The target is a thioredoxin family protein from Moraxella, and the sequence used here may be a single domain of it. Many proteins of this family take part in thiol-disulfide chemistry. Its sequence is: MSPYLTSQPLSFDAIALLTKLGHDRHALRHMEATEFSALRHQILAALQASDTPAWYLLGTDGCHLCHEAQSIIHTALSVCAQMPTVCALDLADAADERLVDLLGRHIPILMTDSQLLCYPFGLMDIIPLASSV

The site lies where two helical stretches of the target meet the loops beside them. One stretch contributes I72, T75, S78 and V79, and leads into C80. The other contributes L123, M124, D125 and I127, and is preceded by the loop residues Y119, P120, F121 and G122. R25, on another loop, lies at the edge. Much of this surface is apolar, with a positive charge at R25 and negative charges at D125 and at nearby E68.

The binder is a minibinder of 65 residues, and the first reference was this starting design: NMKEIAEKILSELLPIMYEVQDRYDELIEEYGYDAEKNEEFRETKKLYKLLVVQVTTIMKFLKNN

Predicted starting complex, target first:
């Protein structure tokens, strides 16, 4: 393996945005759509996932709160006109360990097409997101 | 009319669900992964889940009528 083969690293701008979560877990709930789309793409690339029109639940295998998050997300989507696909992603798969350092204490994290929601989040945090498009 | 009554019930339940959710969120912030060991958290969680069922049931009724 080449010593210069790197995974999809996070940009300086992405690290700066994610660092805000350490001060306010709500910091990334109200980003401008284009700005968030760029951040989301980098997170997915760092997790070696394709950027598809889906919601992503970021967590770890065996995480109890991840099961609670999955349950409330499913319930919220059951009353929505649109039911986006929700895909679980494991932070342990991150090619850039800084992603784990920046996000690990905030799991489970729901990443939609427009926002990054750190747990806890409830029914009325999720329903407006599914209704926006 | 039953649709108007359902809307009134929902309007009364939503503030209550927000209060319970706020308490749930506070306990998660305070205890993290140890929250299940706390009796208040377990009781708050039960009530929150009950309210979620009631609210979503009414929302589904309104959606279909």
């Amino acid at each position: 393996m080449s010593p210069y083969l790197t995974s999809q690293p996070l940009s300086f701008d992405a690290i700066a945005l994610l660092t805000k979560l350490g001060h306010d877990r709500h910091a990334l709930r109200h980003m401008e759509a284009t700005e968030f789309s760029a951040l989301r793409h980098q997170i997915l690339a760092a997790l070696q996932a394709s950027d598809t029109p889906a919601w992503y639940l970021l967590g770890t295998d065996g995480c109890h709160l991840c099961h609670e998050a999955q349950s409330i997300i499913h319930t919220a989507l059951s009353v929505c006109a649109q039911m986006p696909t929700v895909c679980a992603l494991d932070l342990a798969d991150a090619a850039d360990e800084r992603l784990v350092d920046l996000l690990g204490r905030h799991i489970p994290i729901l990443m939609t097409d427009s926002q990054l929601l750190c747990y806890p989040f409830g029914l009325m945090d999720i329903i407006p997101l599914a209704s926006s498009v | 009319n039953m649709k108007e009554i359902a809307e009134k019930i929902l309007s009364e339940l939503l503030p209550i669900m927000y209060e319970v959710q706020d308490r749930y969120d506070e306990l998660i912030e305070e205890y993290g992964y140890d929250a299940e060991k706390n009796e208040e958290f377990r009781e708050t969680k039960k009530l929150y889940k009950l309210l979620v069922v009631q609210v979503t049931t009414i929302m589904k009724f309104l959606k279909n009528n």

It met the target with two helices. On helix 1, the binder's L14, M17 and Y18 packed against M124, Q21 hydrogen-bonded to D125, I28 lay on Y119 and P120, and E29 formed a salt bridge with R25. On helix 2, V52 packed on I72, T56 sat among T75, V79 and L123, M59 reached V79, M124 and I127, and K63 hydrogen-bonded to the backbone of C80. The structures described here, and every verdict on binding, were computed by a structure prediction model that scored the interface; nothing was measured.

Each round made one substitution in the reference, which was replaced only when a variant was predicted to do better.

## Round 1: V52R

V52R appears, by prediction, to impair binding to the target, and by a large margin. The reference kept V52. This residue lies on helix 2 of the binder, where the valine packed against the target's I72. With arginine there, the model no longer placed the binder with confidence, so no new contacts can be described. A plausible reason is that a long, charged side chain suits an apolar contact poorly.

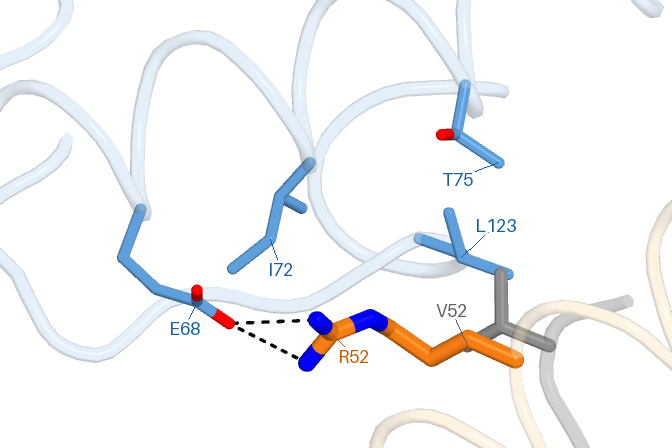
V52R on the binder, with the old side chain in gray, the new one in orange and the target's E68, I72, T75 and L123 in blue. In every panel, a dashed line is a polar contact in that particular model; the discussion ignores those that don't recur across predictions.

## Round 2: T56F

The T56F variant was predicted to engage the target far less strongly than the reference did, so T56 stayed. This threonine, one helical turn beyond V52, packed against T75, V79 and L123 of the target. Phenylalanine left the model without a trustworthy placement of the binder, and its contacts are therefore unknown. The ring is much larger than threonine's side chain, and bulk in a spot already bordered by three target residues is the likely problem.

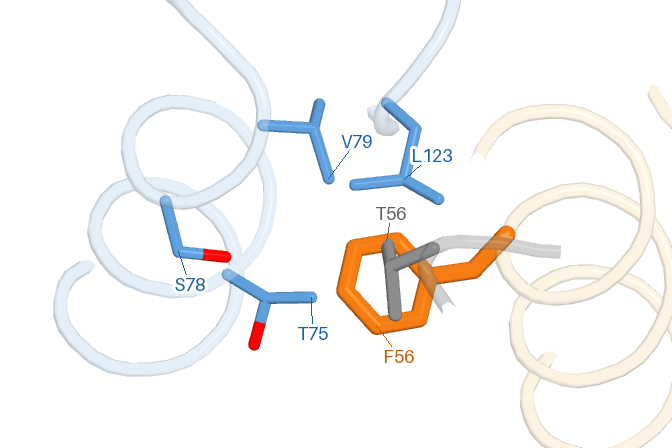
T56F on the binder, near T75, S78, V79 and L123 of the target.

## Round 3: K60L

The K60L variant looks, by prediction, like a better binder than the reference, and it became the new reference. K60 is on helix 2, one turn beyond T56, and its side chain had packed against the target's S78 and V79. The leucine kept the contact with V79 but not the one with S78. Since the number of neighbors did not grow, the gain may come from removing a charge that had no partner beside an apolar valine.

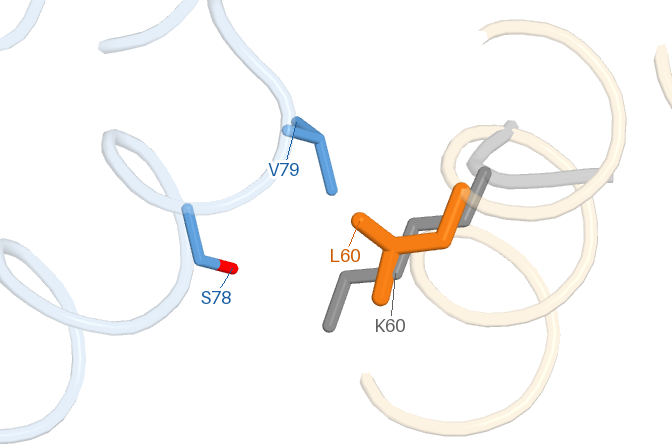
K60L on the binder, near S78 and V79 of the target.

## Round 4: L47R

Predicted binding to the target, given L47R, rose, and the substitution was carried forward. L47 is near the start of helix 2 and had no lasting contact with the target. The arginine that replaced it had none either. The contacts therefore do not explain the improvement. An exposed leucine is often better exchanged for a charged residue, which water solvates well, but whether that applied here cannot be told from the interface.

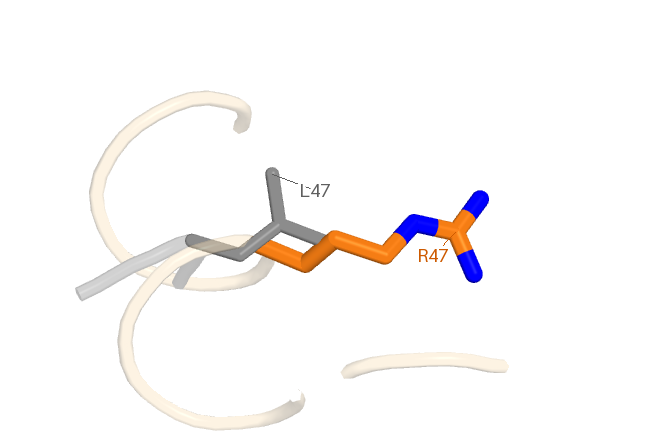
L47R on the binder, at a position with no target residue close enough to be drawn.

## Round 5: D25L

There was reason to expect, from the prediction, that D25L makes binding to the target stronger, and the reference took it up. D25 is on helix 1 of the binder, where it packed on the target's P120 while lying close to D125, a residue of the same charge. Leucine kept P120 and added F121. Elsewhere, the binder's E29 no longer packed on R25. The likely benefit is twofold: a repulsion between two acids was removed, and an apolar side chain now faced a proline and a phenylalanine.

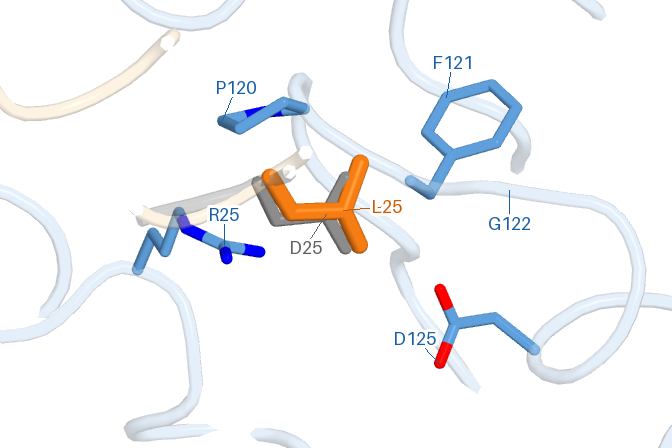
D25L on the binder, near R25, P120, F121, G122 and D125 of the target.

## Round 6: L25M

Evaluated next was L25M, and this binder was predicted to bind about as strongly as the reference. Leucine was retained. The substitution returned to the position on helix 1 that had just changed, exchanging one apolar side chain for another of similar size. Methionine packed on P120 and F121 of the target, exactly as leucine had. With both contacts preserved, the level result is unsurprising: the site seems to accept either shape.

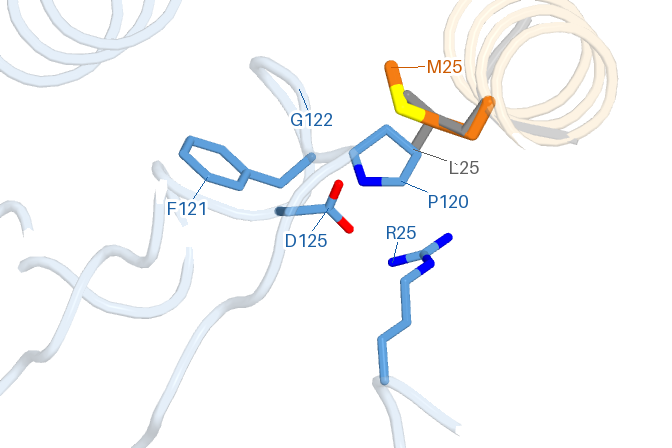
L25M on the binder, near R25, P120, F121, G122 and D125 of the target.

## Round 7: E29R

E29R appears, by prediction, to have almost no effect on binding to the target, and the reference kept E29. This glutamate, one turn along helix 1 from L25, formed a salt bridge with the target's R25 and packed on P120. Arginine reversed the charge, placing two positive groups near each other, yet it still packed on P120 and also lay against R25. The salt bridge may therefore add little at this edge of the interface, or the retained packing may make up for its loss.

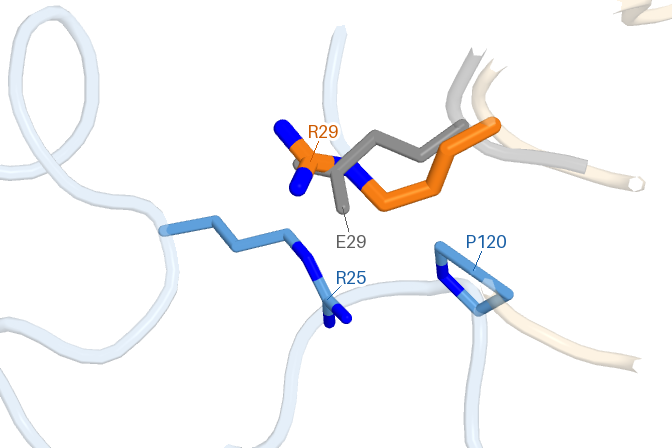
E29R on the binder, near R25 and P120 of the target.

## Round 8: L25K

The L25K variant was predicted to engage the target about as strongly as the reference did, so L25 remained. Lysine kept the leucine's packing on P120 and F121 and added a salt bridge with the target's D125. The extra ionic contact brought no visible gain. One reading is that the long hydrocarbon part of lysine can stand in for leucine against the two loop residues, while the salt bridge roughly pays for bringing a charge into the interface.

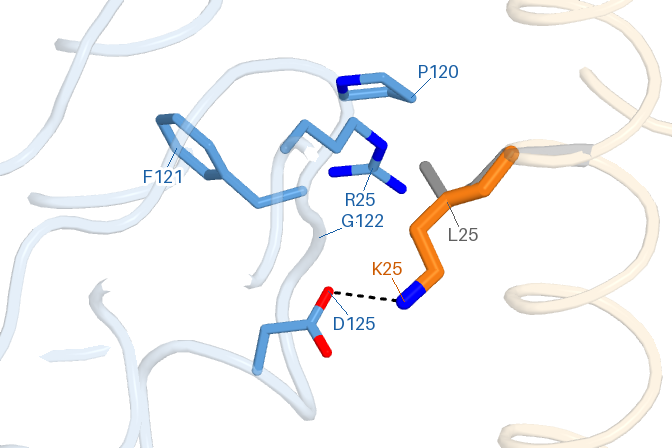
L25K on the binder, near R25, P120, F121, G122 and D125 of the target.

## Round 9: Q21E

The Q21E variant looks, by prediction, like neither a better nor a worse binder than the reference, and Q21 was kept. In the reference, this helix 1 glutamine packed on G122 and M124, and its side chain hydrogen-bonded to D125 and to the backbone of L123 and M124. Glutamate kept the packing and the backbone hydrogen bonds, but its charge now lay close to that of D125. The binder's V52 also lost its contact with L123. The retained contacts may be what offset the new repulsion.

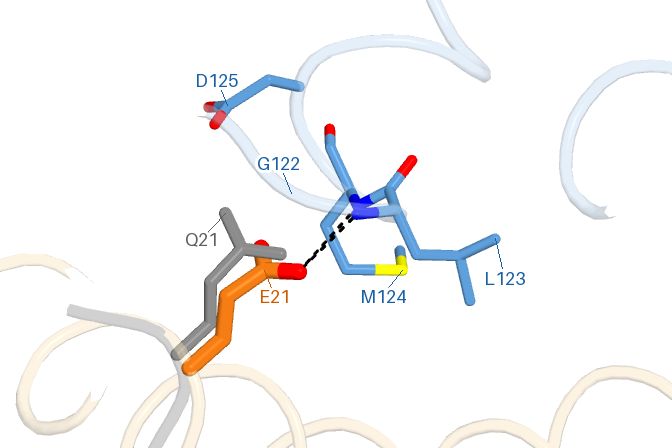
Q21E on the binder, near G122, L123, M124 and D125 of the target.

## Round 10: Q54I

Predicted binding to the target, given Q54I, stayed about level, and the reference did not change. Q54 is on helix 2 but had no steady contact with the target, and the isoleucine had none either. Exchanging a polar side chain for an apolar one matters little to an interface that neither of them reaches, which fits the outcome.

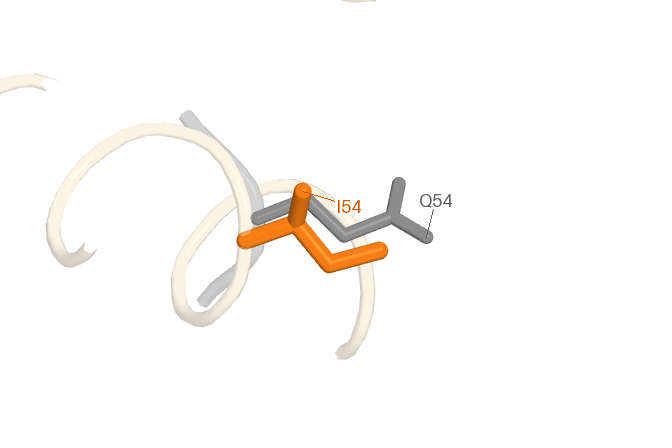
Q54I on the binder, at a position with no target residue close enough to be drawn.

## Round 11: V55W

There was reason to expect, from the prediction, that V55W makes binding to the target weaker, and V55 was retained. The valine, on helix 2, made only light contact with the target's L123. Tryptophan packed on both L123 and M124, which taken alone looks like a gain. At the same time, however, the binder's L14 lost M124, while M17 and T56 both lost L123. The large indole probably took up room that these neighbors had been using.

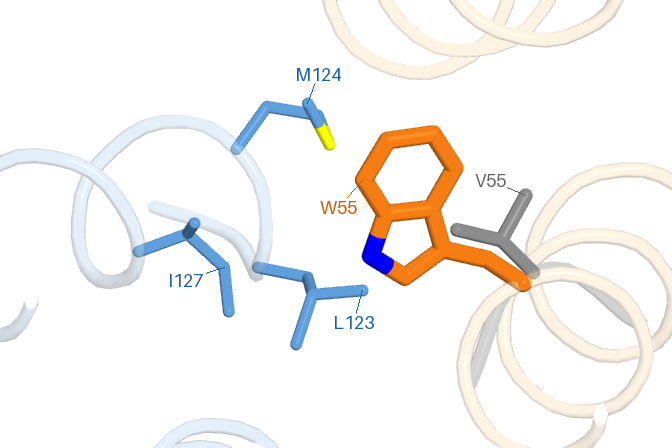
V55W on the binder, near L123, M124 and I127 of the target.

## Round 12: L25Q

Evaluated next was L25Q, and this binder was predicted to bind more weakly than the reference, which kept L25. Glutamine still packed on P120 and its side chain formed a hydrogen bond to the target's D125, but the contact with F121 was gone. A salt bridge between the binder's K49 and the target's E68 appeared elsewhere without rescuing the result. Leucine, methionine and lysine had all packed on F121, so the loss of that contact is the likeliest reason.

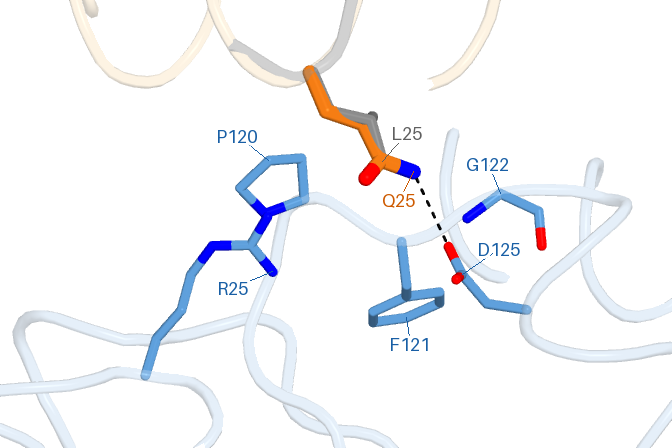
L25Q on the binder, near R25, P120, F121, G122 and D125 of the target.

## Round 13: K63E

K63E appears, by prediction, to impair binding to the target severely, and the reference held on to K63. Near the end of helix 2, this lysine's side chain hydrogen-bonded to the backbone of S78 and C80 and packed on V79. Glutamate made neither hydrogen bond and had only slight contact with V79 and A81. The binder's T56 also lost T75, while K49 gained a salt bridge with E68. Losing the lysine's hydrogen bonds probably accounts for much of the damage.

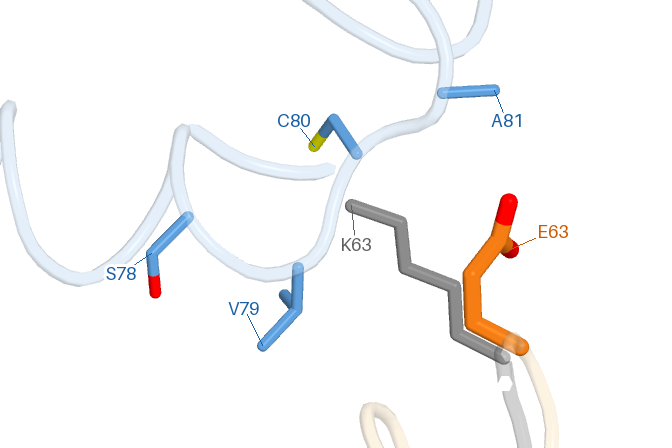
K63E on the binder, near S78, V79, C80 and A81 of the target.

## Round 14: Y18F

The Y18F variant was predicted to engage the target about as strongly as the reference did, and Y18 stayed. This helix 1 tyrosine packed on the target's M124, and phenylalanine did the same. The two side chains differ only by a hydroxyl group, which made no recorded contact with the target. The aromatic ring seems to be the part that matters for this contact.

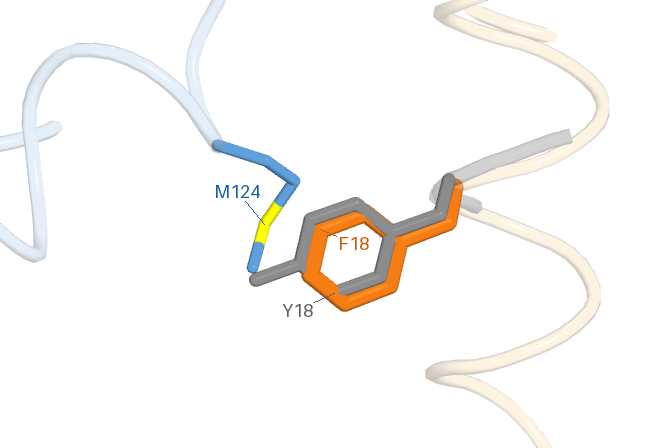
Y18F on the binder, near M124 of the target.

## Round 15: T56I

The T56I variant looks, by prediction, like neither a better nor a worse binder than the reference, so threonine was kept. Isoleucine packed on the same three target residues, T75, V79 and L123. It is larger than threonine but well short of phenylalanine, which had failed at this position. The site seems to tolerate a modest increase in size, though the added apolar surface brought no predicted benefit.

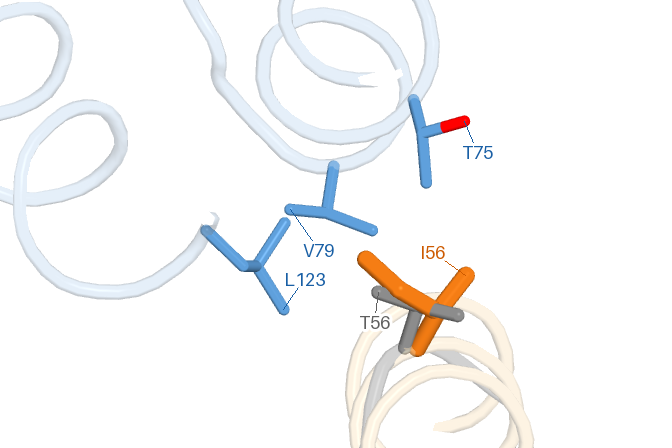
T56I on the binder, near T75, V79 and L123 of the target.

## Round 16: L50F

Predicted binding to the target, given L50F, stayed about level, and the reference kept L50. This helix 2 residue had no steady contact with the target, and neither did the phenylalanine. The one change at the interface was on helix 1, where the binder's E29 now packed on R25. That contact evidently did not shift the prediction noticeably.

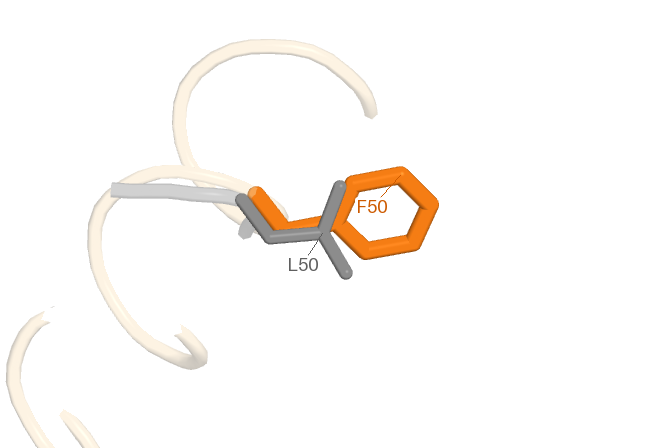
L50F on the binder, at a position with no target residue close enough to be drawn.

## Round 17: L60N

There was reason to expect, from the prediction, that L60N makes binding to the target neither stronger nor weaker, to within a small margin. The reference kept L60. By this stage the leucine made only light contact with S78 and V79, and asparagine touched the same two residues just as lightly. Both side chains are uncharged, which fits the idea that the earlier gain here came from removing lysine's charge rather than from adding an apolar group.

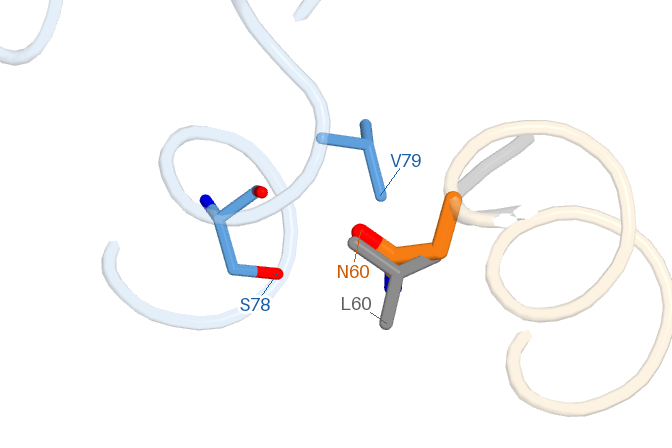
L60N on the binder, near S78 and V79 of the target.

## The resulting design

The best design overall was the starting sequence with K60L, L47R and D25L, and it was predicted to bind far better than the start: NMKEIAEKILSELLPIMYEVQDRYLELIEEYGYDAEKNEEFRETKKRYKLLVVQVTTIMLFLKNN

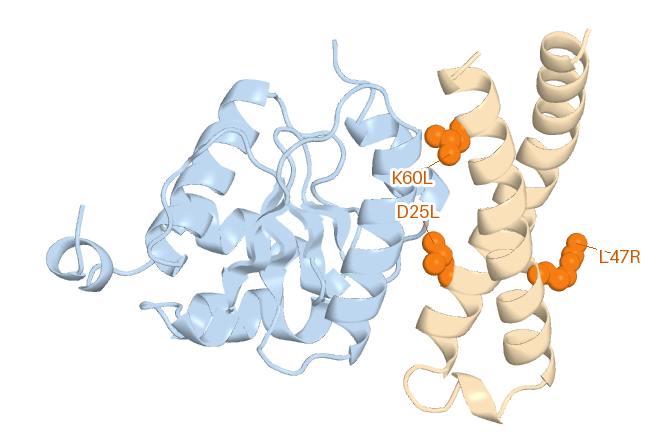
The whole complex of the final design, with the target in pale blue, the binder in pale orange and the side chains that differ from the start, at positions 25, 47 and 60, as orange spheres.

## What this target wants from a binder

The predictions favor two helices that lay a mostly apolar face against L123, M124, V79 and I72. On helix 2, V52 should stay apolar, since arginine there was predicted to be ruinous. Position 56 favors a small or medium side chain: threonine and isoleucine fared alike, while phenylalanine did very badly. At position 55, valine is favored over tryptophan, whose own new contacts came at its neighbors' expense.

On helix 1, position 25 favors a side chain that covers both P120 and F121. Leucine, methionine and lysine all did so, whereas glutamine lost F121 and aspartate brought a negative charge close to D125. Position 18 favors an aromatic ring on M124, with or without the hydroxyl. Positions 21 and 29 tolerated a change of charge, so their ionic partners look less decisive than their other contacts.

K63 is the polar residue to protect, as its side chain reaches the backbone at S78 and C80, and glutamate was a poor replacement. At position 60 an uncharged residue is favored over lysine. Arginine at position 47 was also favored, for reasons the interface does not show. L14, M17, I28, Y48 and M59 contact the target in the final model but were never varied, so their importance is inferred from contacts alone.

The broader lesson is to judge a substitution by what the whole interface keeps, as well as by what the new side chain touches.